A binder for this site faces a chemical problem: it must cover greasy helix and loop surfaces while accommodating the charged and polar groups scattered among them. The target is START domain-containing protein 10 from Pancrustacea, possibly a single domain of it.

Target sequence: MDVGVVRVAEDKDFFNLKQLLDGENDWKLDYDKFPIKVWTKTLDNTNFKMIKVLATFTEVASETMYDVLHDPEYRKVWDQHMIDSHDIGFLNPNNDVGYYSMSCPSPLANRDFVLQRSWLDLGKEKYILNHSVYHVDYPPRKGFIRATSHMTGFLVRLNSHSGGCTLGYISQTDPQGTLPPWLVNRVTHIFGPKMVKSLHKATLGYEDWKMKNHPHLKPWHFPEQISSPRLTLDQCVMSEIEASKNFIQEGENIPATPEKSQDVPSKSKSFTPFKSKKSQKGKK

Starting 68-residue minibinder: MEDDKGYSEDVKKIKRIIIAFLKNKVPSKEEADKELQDLVKKLNTQEEKDQFLEVLEIYPFSKFLHDI

All structures and binding effects here are model predictions, not experimental findings. Every swap is made in the binder, and each design is compared with the parent sequence, the best so far.

## Design 1

I only have budget for designs that improve binding. Does Lys29 to Asn with Ser62 to Lys qualify?

Prediction: It doesn't; binding drops sharply. In the parent sequence, Lys29 of helix 2 grazes target Thr178, and Ser62 of helix 3 grazes target Val187, Phe191 and Lys194. A long, charged lysine may suit that mostly greasy spot poorly, but the design has no reliable pose, and neither swap is isolated.

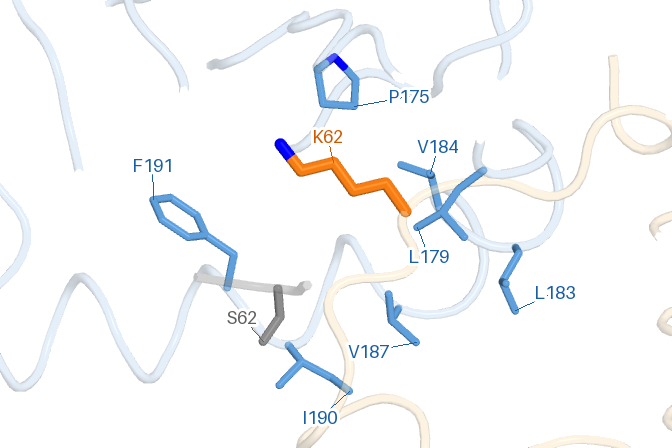
Ser62 to Lys near target Val187 and Phe191, with the old side chain gray, the new one orange and target residues blue. Throughout, dashed lines are the polar contacts of just the one model drawn; some don't hold up in repeat predictions, and the text doesn't count them.

## Design 2

What consequence do Leu22 to Lys and Lys23 to Trp together have for binding?

Prediction: Binding becomes much weaker. In helix 1, Leu22 rests against target Pro107, Leu108 and Leu179, and Lys23 against Pro107. Putting a charge into that hydrophobic patch is plausibly costly, though the bulky tryptophan could also be responsible. No dependable pose emerges.

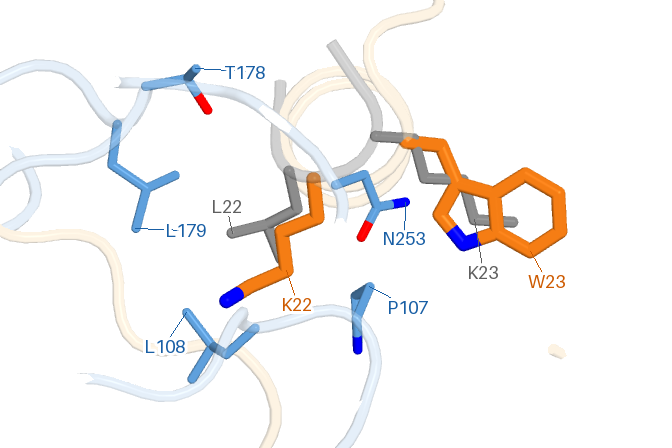
Leu22 to Lys and Lys23 to Trp beside target Pro107, Leu108 and Leu179.

## Design 3

If we swap Tyr59 to Glu, does the binder hold the target any differently?

Prediction: Yes, it loses hold. Tyr59 of helix 3 lies against target Pro107. Aromatic rings sit well on proline and a carboxylate is a poor substitute, which may explain the loss, although the new pose is uncertain.

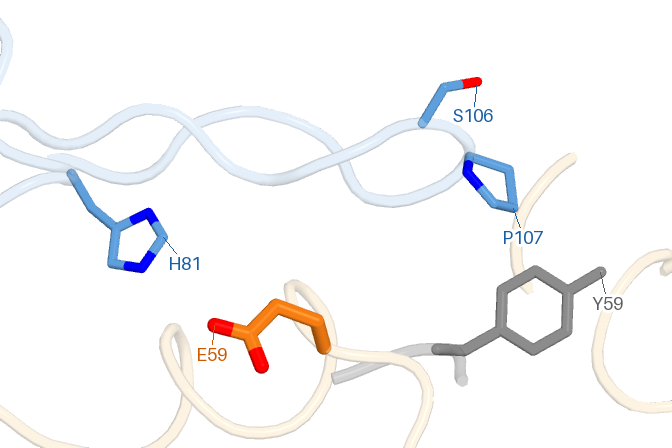
Tyr59 to Glu near target Ser106 and Pro107.

## Design 4

Does Lys23 to Leu earn a place in a budget reserved for better binders?

Prediction: It does; binding rises greatly. Where Lys23 touched target Pro107, leucine meets target Leu108 and Glu250, and its nonpolar side chain probably suits Leu108 better. The binder also shifts: its Ile19 reaches target Pro107 as Leu22 leaves it, and its Leu56 and Pro60 gain target Ile190 and Val187. This design becomes the parent sequence.

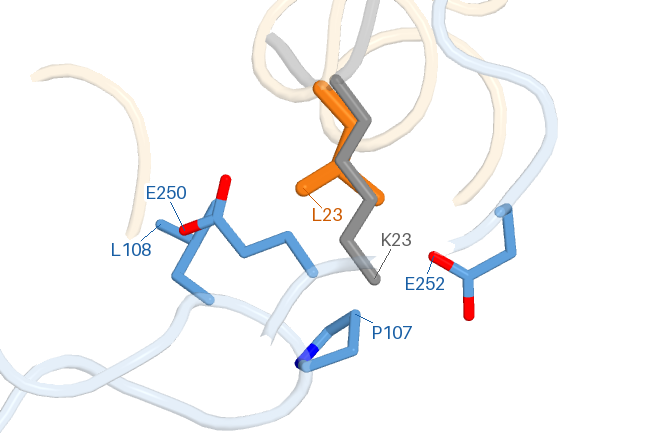
Lys23 to Leu with target Pro107, Leu108 and Glu250.

## Design 5

What does Gln37 to Trp do to binding?

Prediction: Binding becomes much weaker. Gln37 of helix 2 leans on target Trp182. A second large ring may not fit there, but without a trustworthy pose that remains a guess.

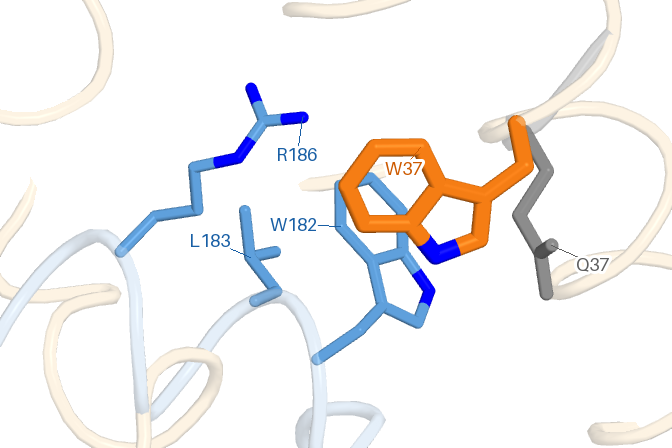
Gln37 to Trp beside target Trp182, Leu183 and Arg186.

## Design 6

With Glu57 to Arg and Lys63 to Tyr, does the binder's grip change?

Prediction: Yes, it holds on better. Both lie in helix 3. Glu57 touched target Ile190 and formed a salt bridge with target Lys194; arginine only brushes them. Lys63 hardly reached target Pro175, whereas tyrosine nestles against Pro175, Leu179 and Val184. The pose shifts, bringing binder Phe61 onto target His81, Met102 and Pro105. New nonpolar contact may outweigh the lost bridge, though this design cannot separate the swaps. Both enter the parent sequence.

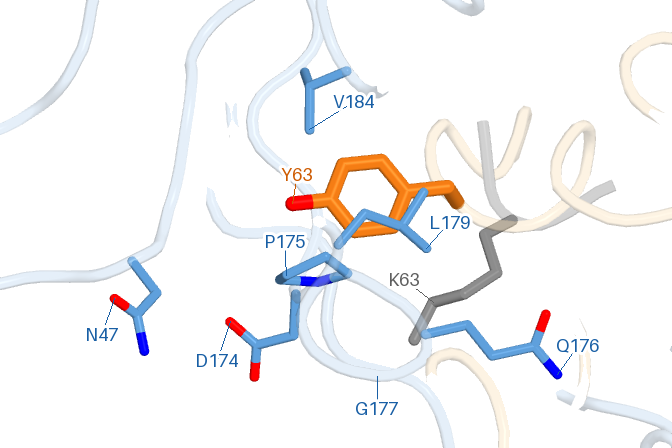
Lys63 to Tyr among target Pro175, Leu179 and Val184.

## Design 7

If only improved binding justifies the expense, does Phe21 to Trp qualify?

Prediction: It doesn't; binding falls steeply. Phe21 of helix 1 sits on target Pro180. Tryptophan keeps that contact, adds target Thr178 and Leu179, and hydrogen-bonds to the Thr178 backbone. However, the binder moves, separating its Leu23 from target Leu108 and its Tyr63 from target Leu179. The larger ring seems to gain locally at the expense of the wider fit.

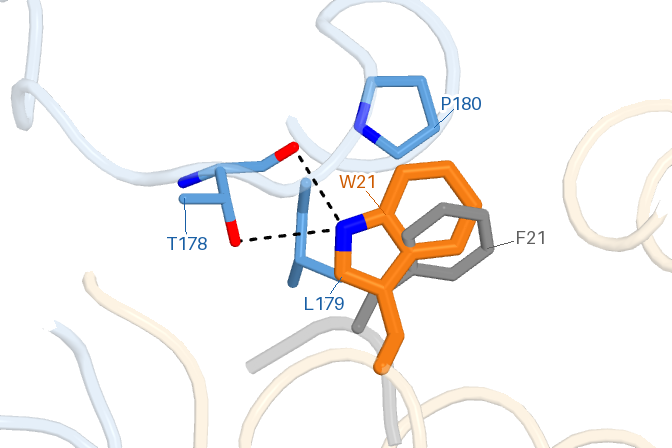
Phe21 to Trp against target Thr178, Leu179 and Pro180.

## Design 8

How does Asp33 to Ala affect binding?

Prediction: Binding becomes much weaker. Asp33 of helix 2 touches target Pro180 and hydrogen-bonds to target Trp182. Alanine still reaches the proline but cannot form that bond, which likely helps position the binder. The pose shifts, and binder Tyr63 loses target Val184.

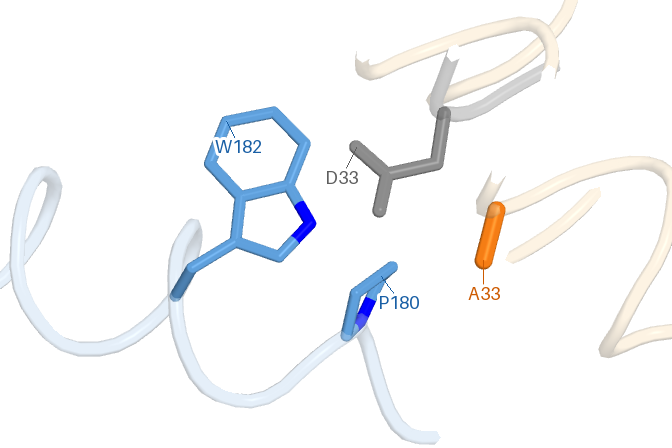
Asp33 to Ala beside target Pro180 and Trp182.

## Design 9

If we swap Lys25 to Phe, does the binder hold on any differently?

Prediction: Yes, it loses much of its hold. Neither side chain at this loop position makes lasting contact with the target. The binder repositions, pulling its Ile58 and Tyr59 off target Pro105, but the contacts do not explain why.

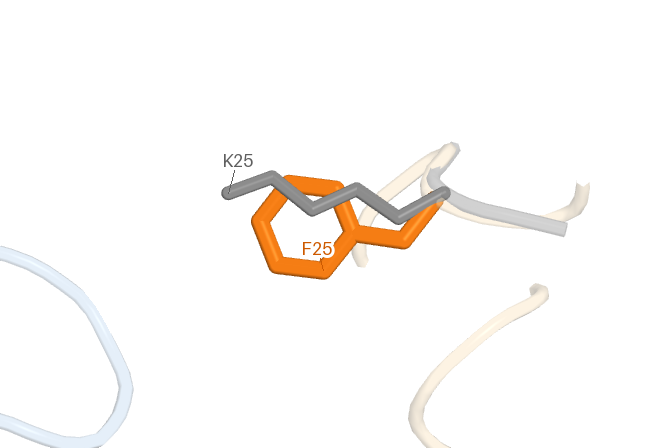
Lys25 to Phe, with no target residue close enough to draw.

## Design 10

I can afford only gains in binding. Does Val40 to Thr qualify?

Prediction: It doesn't; binding is essentially flat. Val40 of helix 2 now only skims target Trp182 and Arg186, while threonine settles against Trp182. Their similar size and branching probably make the exchange tolerable. The parent sequence keeps valine.

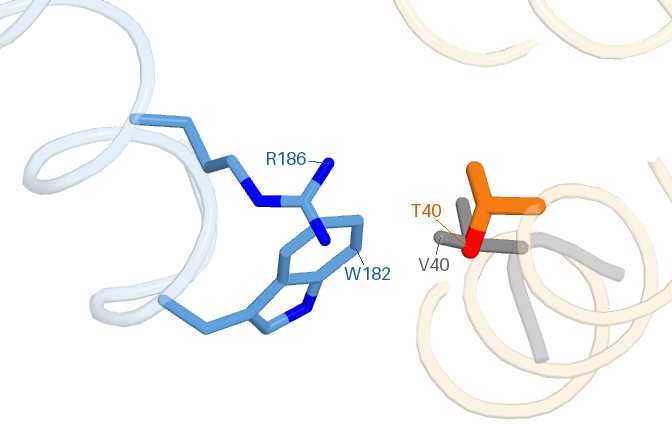
Val40 to Thr near target Trp182 and Arg186.

## Design 11

What consequence does Val40 to Phe have for binding?

Prediction: Binding becomes much weaker. Phenylalanine presses on target Trp182 and Arg186, which valine merely skims. The binder shifts, its Leu23 losing target Leu108 and its Leu56 losing target Leu183 and Ile190. Since threonine is tolerated, bulk is the likely problem.

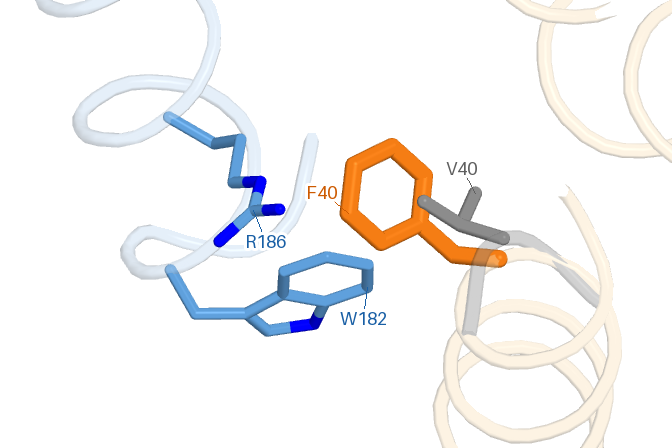
Val40 to Phe against target Trp182 and Arg186.

## Design 12

Does swapping Asp33 to Phe alter the binder's hold?

Prediction: Yes, it loosens greatly. Phenylalanine keeps target Pro180 and adds target Leu179, but the hydrogen bond to target Trp182 disappears and the pose moves. Both small and large nonpolar replacements fare badly, suggesting that this bond matters.

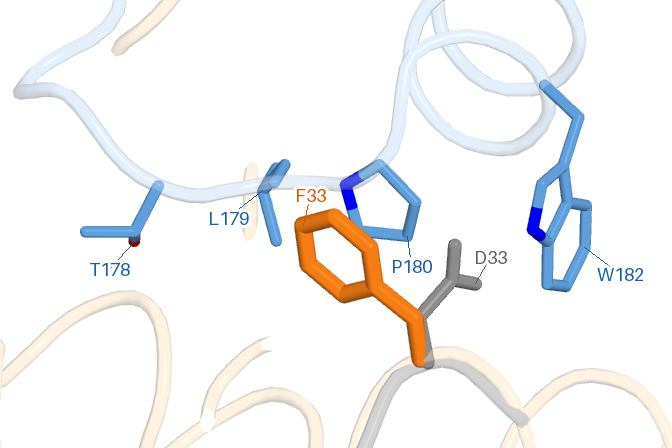
Asp33 to Phe near target Leu179, Pro180 and Trp182.

## Design 13

On a budget for improvements only, does Tyr63 to Asn qualify?

Prediction: It doesn't; binding goes down. Tyrosine covers target Pro175, Leu179 and Val184, while the short, polar asparagine finds no stable partner and the pose shifts. This supports a contribution from the ring in design 6, leaving the effect of binder Arg57 unresolved.

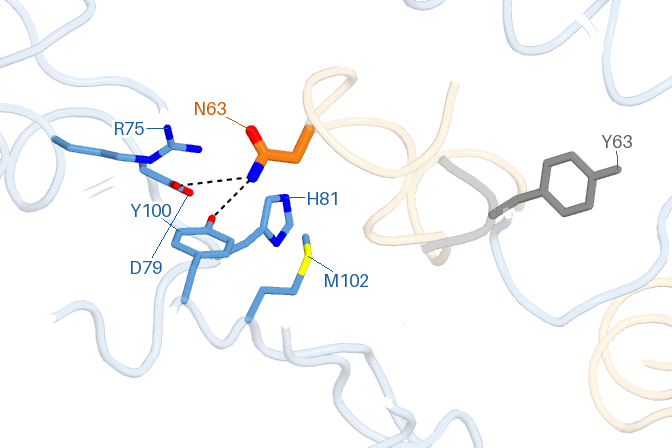
Tyr63 to Asn, shown with target His81, Tyr100 and Met102.

## Design 14

What effect does Asp3 to Glu have on binding?

Prediction: Practically none; binding is about the same. Neither residue, in the binder's N-terminal loop, steadily touches the target, and the charge is preserved. Binder Phe61 loses target Pro105 at no evident cost. The parent sequence stands.

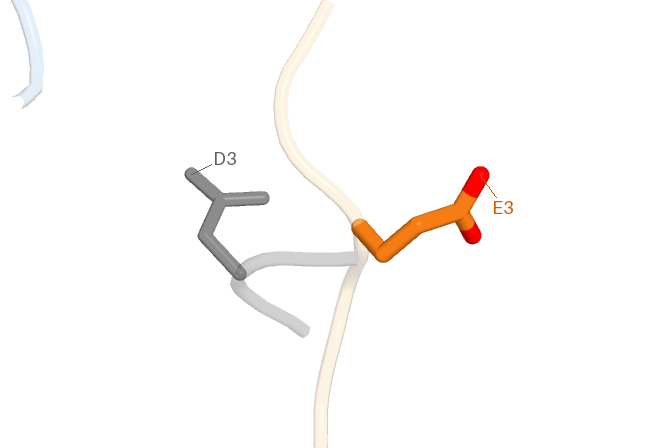
Asp3 to Glu, with no target residue within drawing range.

## What this target wants

Design 6 is the best overall, carrying Lys23 to Leu, Glu57 to Arg and Lys63 to Tyr. It is predicted to bind far better than the start, with a confidently modelled interface.

Final sequence: MEDDKGYSEDVKKIKRIIIAFLLNKVPSKEEADKELQDLVKKLNTQEEKDQFLEVLRIYPFSYFLHDI

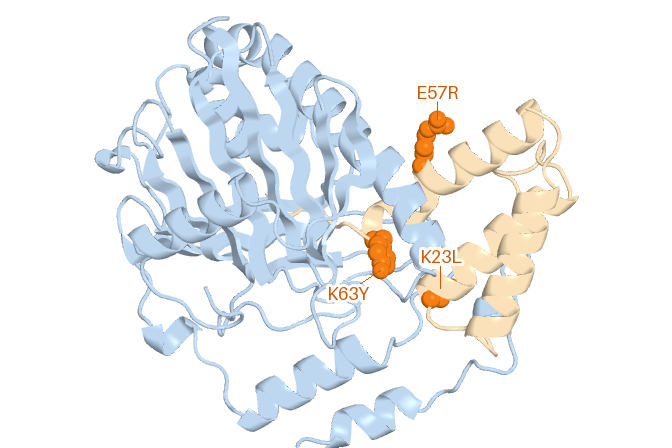
The final complex, with the target pale blue, the binder pale orange and side chains that differ from the start as orange spheres.

The predictions favor nonpolar side chains against the target's proline-rich loops: binder Leu22 and Leu23 at target Leu108, Phe21 at target Pro180, Tyr59 and Phe61 at target Pro105, and Tyr63 across target Pro175, Leu179 and Val184. Around target Trp182, they favor a hydrogen-bonding Asp33, glutamine over tryptophan at binder position 37, and a compact valine or threonine at 40.

Other modelled contacts go untested by swaps. Binder Leu56, Pro60 and Phe64 line the target helix from Leu183 to Phe191, while binder His66, Asp67 and the Ile68 backbone hydrogen-bond to target Tyr169, Thr152 and Arg75, respectively.

The predictions discourage larger rings at binder positions 21, 37 and 40, phenylalanine at 25, nonpolar replacements at 33, and trading the tyrosines at 59 and 63 for smaller polar or charged residues. Extra local contact appears to help only when the rest of the interface still fits.